A glutamine sits on a strand of our target, between a tryptophan and an isoleucine, offering an amide that can both give and accept hydrogen bonds. The protein is a 3-ketoacyl-CoA thiolase from an Actinomycetes bacterium, and our binder is a nanobody, numbered sequentially along its chain. Every structure and outcome you'll meet is a computer prediction, and none has been measured at the bench.

Here is the target: MTIDWLLRDTAAPSDVAPLSEYLAGSAEGKLMLPFCAACQHPLDLDQLHCDECAHQVRVWQIVEPAGRVTVSIMMNRVDARYVKQEAAYPVIEVSLNSGHRIIVSTSTVSDAPIASGTEVRLEFVQVGTQYIPRIINTAVKG

And here is the starting nanobody: QVQLVESGGGLVQPGRSLRLSCAASGYTISDYISAWYRQAPGKQRELVASIAIDGYTYYADSVKGRFTISRDNGKNTVYLQMNSLKPEDTAVYYCNVNARQYWGQGTQVTVSS

That glutamine is the target's Gln61, and the binder's Ile33 and Asn98 both hydrogen-bond to it. Nearby, the target presents a greasy patch, Phe35 and Val59, and a loop running from Ala37 to Gln40. Each trial mutates the best binder so far, which we'll call the parent sequence.

With Ser30Glu, Ser34Ala, Ile53Ser and Gln101Arg, predicted binding comes out about equal to that of the parent sequence. Of these, only position 53, in CDR2, steadily touches the target. It trades packing on the target's Met32 and Gln61 for a hydrogen bond to the Trp60 backbone, perhaps an even exchange. We keep the parent sequence.

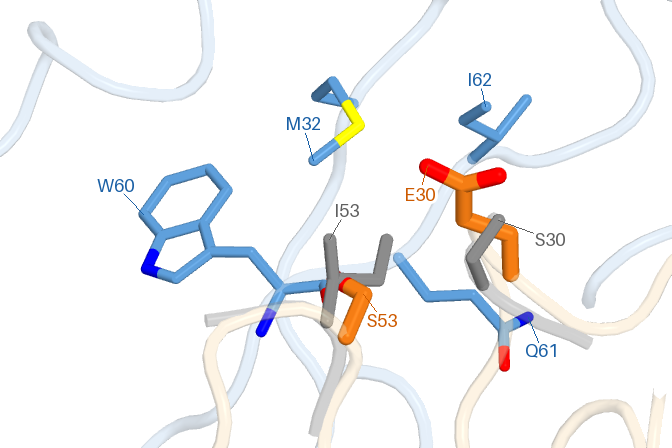
Ile53Ser and Ser30Glu near target Met32, Trp60 and Gln61, with old side chains gray, new ones orange and target residues blue. In every panel, a dashed line is a polar contact in that particular model; the discussion ignores those that don't recur across predictions.

Binding with Ile29Leu and Tyr58His is predicted to improve. Position 29, in CDR1, makes no steady contact either way. In CDR2, the smaller His58 still lies against the target's Ala37 and Ala38 but no longer reaches His55. The contacts don't explain the gain, and both mutations carry forward.

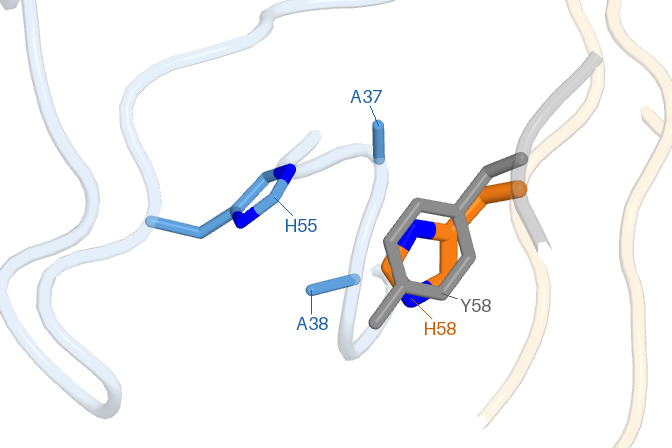
Tyr58His beside target Ala37, Ala38 and His55.

The variant with Asp31Val, Asn96Gln, Asn98Glu and Ala99His shows far poorer predicted binding. The model can't place it reliably, so we reason from the old contacts. The binder's Asp31 rests on target Ile62, and Asn96 only grazes Gln40. In CDR3, Asn98 bonds to target Gln61, while Ala99 nestles against Phe35 and Gln40. Added charge and bulk there may be disruptive.

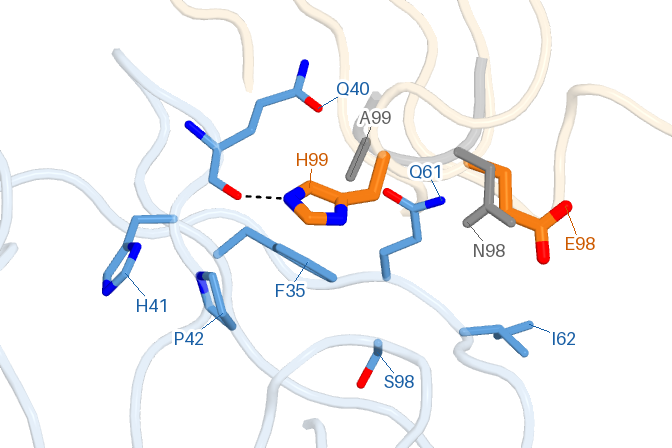
Ala99His and Asn98Glu near target Phe35, Gln40 and Gln61.

Following Ala99Ile and Arg100Leu, modelled binding to the target is sharply reduced, with no dependable pose. In the parent sequence, Arg100 lies along the target's Gln40 and hydrogen-bonds to the Cys39 backbone. Leucine has no polar side chain to offer that loop, and isoleucine may crowd target Phe35.

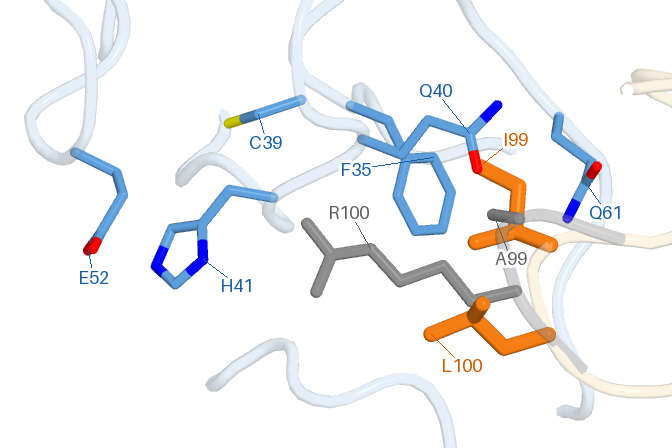
Ala99Ile and Arg100Leu near target Phe35, Cys39 and Gln40.

If we make Ala99Trp and Arg100Lys, binding is likely to be much poorer. The model settles on no clear arrangement. Lysine preserves the positive charge, so suspicion falls on the big indole replacing a methyl beside target Phe35, though arginine's shape could matter too.

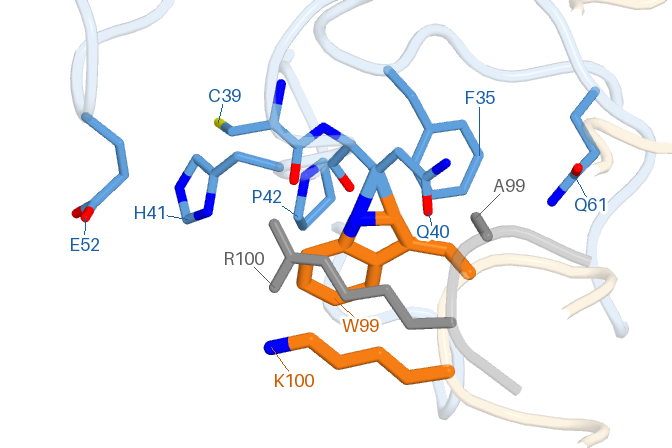
Ala99Trp and Arg100Lys beside target Phe35, Cys39 and Gln40.

Following Tyr32Trp, Ala35Ile, Ile53Leu and Tyr56His, the complex shows badly impaired predicted binding, and its geometry becomes uncertain. The binder's Tyr32 and Ile53 both lean on target Gln61, and Ala35 brushes Gln40. Tyr56, in CDR2, covers the target's Ala37, Val57 and Val59, a nonpolar surface that a smaller, more polar histidine may suit less well.

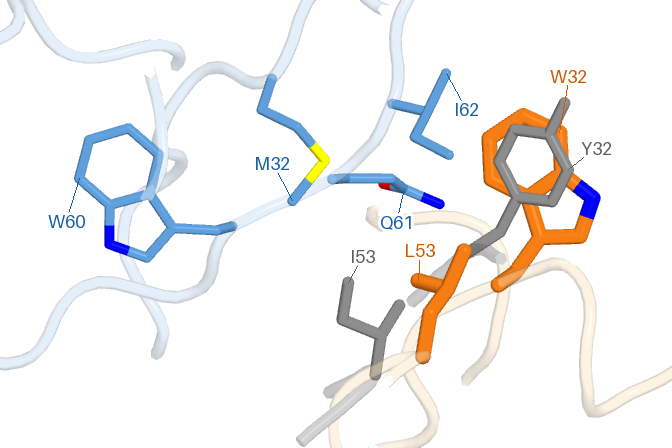
Ile53Leu and Tyr32Trp near target Met32, Trp60 and Gln61.

With Ala52Glu and Asn98Ser, predicted binding comes out far weaker than for the parent sequence, and no convincing complex forms. The binder's Ala52 touches target Val59, an unwelcoming neighbor for a carboxylate, and a serine at 98 may be too short to reach target Gln61. Either could be responsible.

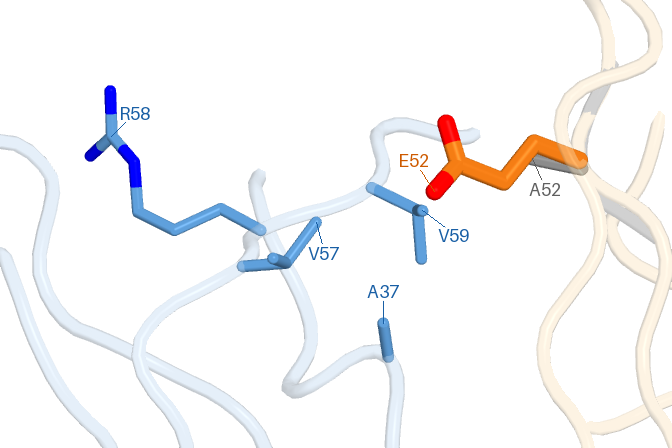
Ala52Glu, laid onto the parent pose, near target Ala37, Val57 and Val59.

Binding with Asp31Tyr and Ala99Val is predicted to improve. In CDR1, Tyr31 rests on target Ile62 as the aspartate did, but with a ring better suited to hydrocarbon. Val99 keeps the target's Phe35 and Gln40 and now reaches Gln61, plausibly filling a little spare room. The framework's Tyr37 loses its packing on target Gln40, but the pair carries forward.

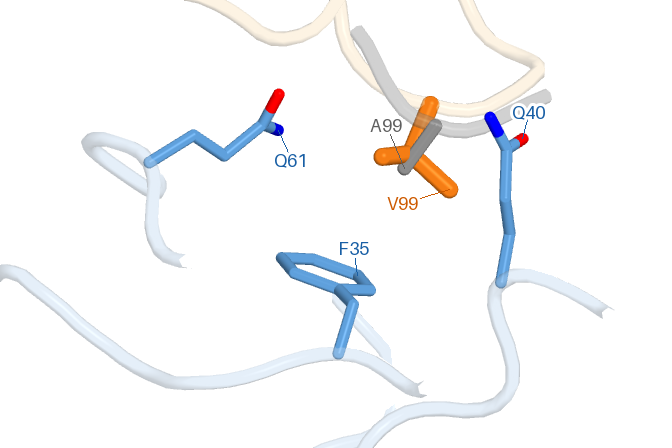
Ala99Val among target Phe35, Gln40 and Gln61.

The variant with Tyr31His, Ile53Gly, Asp54Arg and Gln101Ile shows better predicted binding. Position 54, in CDR2, previously had no steady partner, and the long, positive arginine now forms a salt bridge with Glu21 on a target helix. His31 stays on target Ile62 and adds a backbone-to-backbone hydrogen bond there, while Val99 gains a backbone hydrogen bond to Gln61. Gly53 gives up only glancing contacts, and position 101 stays clear. The salt bridge is a tempting explanation, but it isn't tested alone. All four mutations stay.

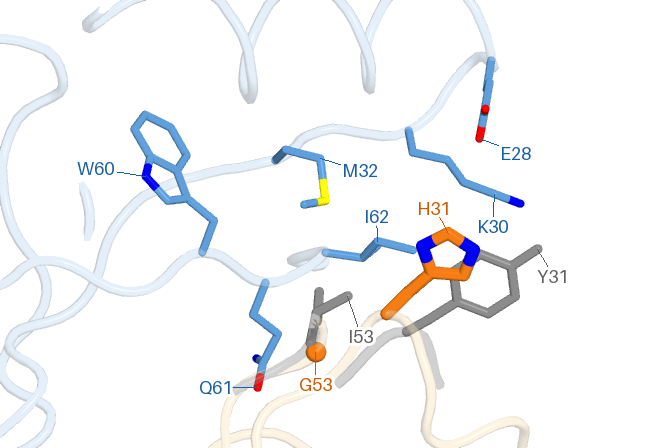
Tyr31His and Ile53Gly near target Met32, Trp60 and Ile62.

Following Ile33Trp, Arg54Lys, Asn98Asp and Val99Phe, modelled binding falls steeply, leaving no trustworthy pose. The binder's Ile33, in CDR1, fits against the target's Phe35, Val59 and Gln61, and Val99 shares Phe35 and Gln61 with it. Two large rings probably overfill that space. Aspartate also lacks the amide that Asn98 offers target Gln61.

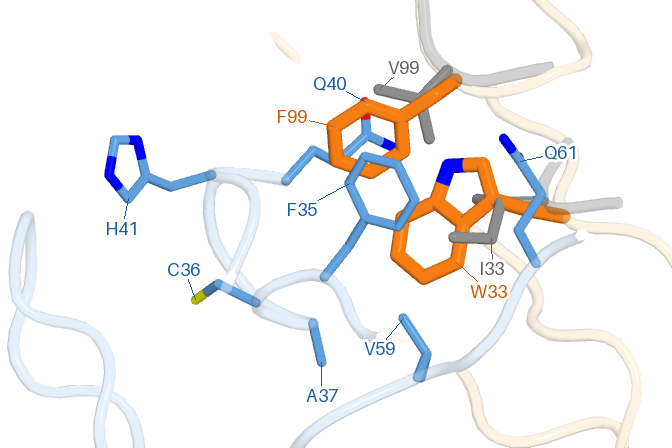
Val99Phe and Ile33Trp, laid onto the parent pose, around target Phe35, Val59 and Gln61.

If we make Arg54Lys, Asn96Thr, Asn98His and Val99Leu, binding is likely to be far poorer, and the binder's placement is unresolved. Lysine could in principle still pair with target Glu21, and Asn96 hardly meets the target. The likelier trouble is enlarging both 98 and 99 right against target Gln61.

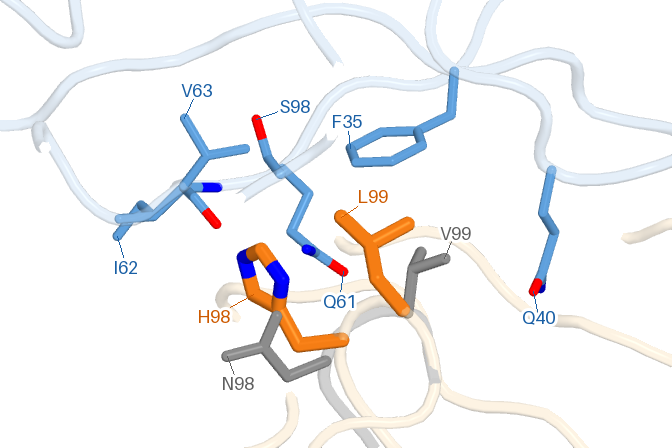
Val99Leu and Asn98His, laid onto the parent pose, near target Phe35, Gln40 and Gln61.

Following Thr28Asp, His31Tyr, Ala52Ser and Thr57Ala, the complex shows improved predicted binding. Tyrosine returns to 31, keeping the packing and backbone bond with target Ile62, and now also lies on the target's Lys30 and hydrogen-bonds to Glu28. Its longer reach may be what helps. Ser52 sits on target Val59 as alanine did, and binder positions 28 and 57 have no steady contacts before or after. This becomes the parent sequence.

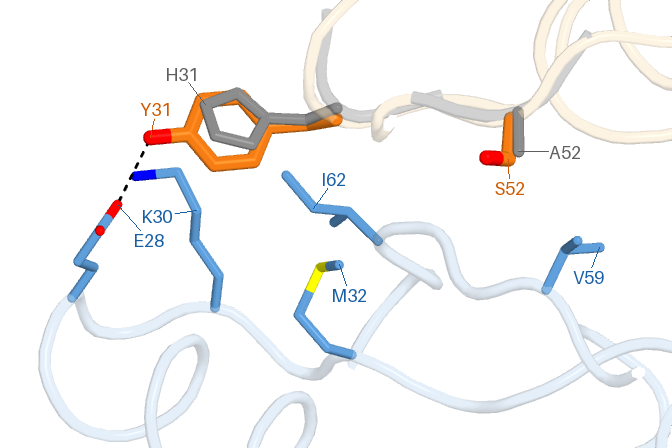
His31Tyr and Ala52Ser with target Glu28, Lys30, Val59 and Ile62.

With Tyr32Gln, Tyr56Leu, His58Asn and Val99Tyr, predicted binding comes out much weaker, without a reliable pose. We've removed rings that lie on the target's Ile62, Val59 and Ala38, and added one beside Phe35. Lost packing and new crowding could both contribute.

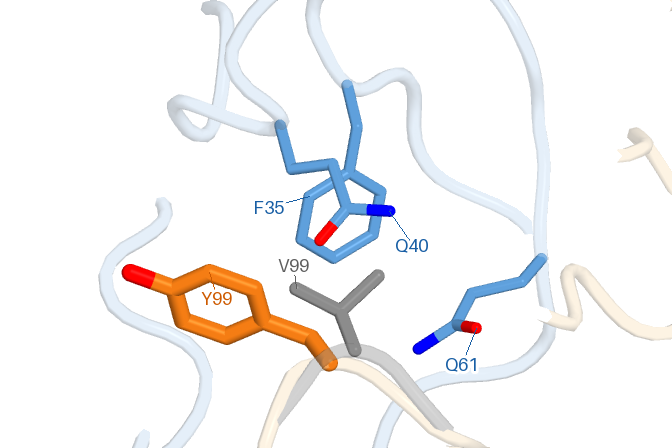
Val99Tyr, laid onto the parent pose, near target Phe35, Gln40 and Gln61.

Binding with Tyr32Leu, Ser52Arg, Arg54His and Val99Ile is predicted to worsen greatly, and the model finds no firm fit. Histidine is probably too short and too weakly charged to keep the bridge to target Glu21, while arginine at 52 puts a long, charged chain against Val59. The ring on target Ile62 also goes, and binder position 99 grows again.

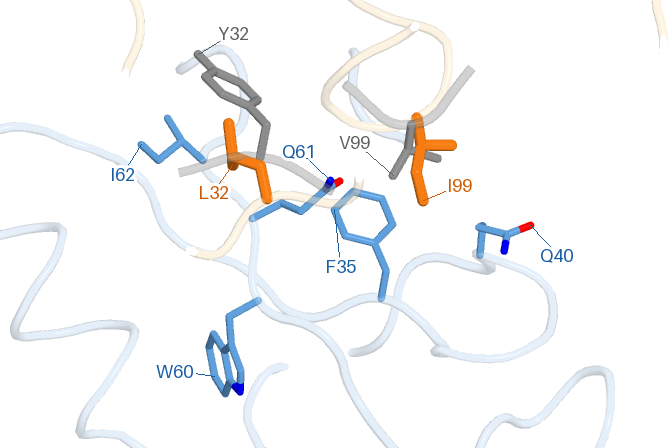
Val99Ile and Tyr32Leu near target Phe35, Gln61 and Ile62.

The variant with Ala35Asp and His58Asn shows far poorer predicted binding, with no credible pose. The binder's Ala35 only skims target Gln40, but aspartate there could bury a charge. Asparagine at 58 removes the ring from the target's Ala37 and Ala38. We can't separate the two effects.

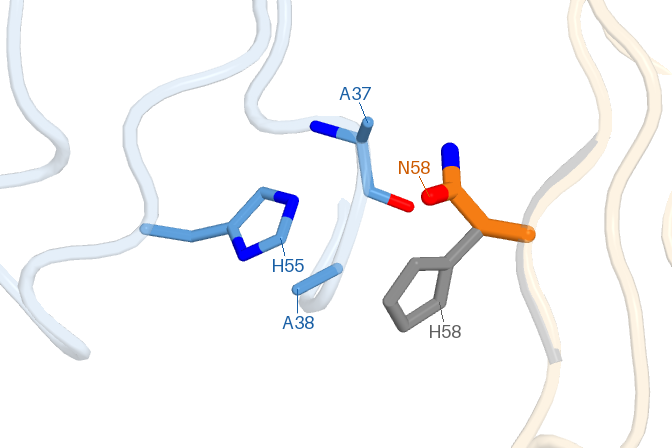
His58Asn, laid onto the parent pose, beside target Ala37, Ala38 and His55.

So the best design is the one that emerges from the Thr28Asp, His31Tyr, Ala52Ser and Thr57Ala trial. It also carries Ile29Leu, Ile53Gly, Asp54Arg, Tyr58His, Ala99Val and Gln101Ile. Its modelled interface is confident, and its predicted binding is far better than at the start.

Here is its sequence: QVQLVESGGGLVQPGRSLRLSCAASGYDLSYYISAWYRQAPGKQRELVASISGRGYAHYADSVKGRFTISRDNGKNTVYLQMNSLKPEDTAVYYCNVNVRIYWGQGTQVTVSS

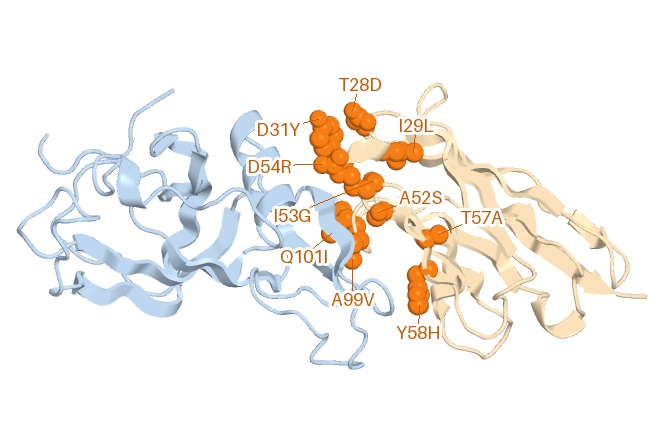
The final complex, with the target pale blue, the binder pale orange and side chains that differ from the start as orange spheres.

What does this target want? Mutations always come in groups here, so these preferences are inferences. At the center, the predictions favor compact hydrophobic side chains on the binder, Ile33 and Val99, against target Phe35 and Gln61, with Asn98 hydrogen-bonding to Gln61. Around them, they favor binder rings: Tyr31 and Tyr32 on target Ile62, Tyr56 over Val57 and Val59, and His58 on Ala37 and Ala38. At the edges, they favor polar partners: the binder's Arg54 for target Glu21, the Tyr31 hydroxyl for Glu28, and Tyr37 and Arg100 for Gln40.

The predictions argue against anything larger than valine at binder position 99, against replacing Asn98, and against stripping away those rings. They also favor keeping binder positions 35 and 52 small and uncharged.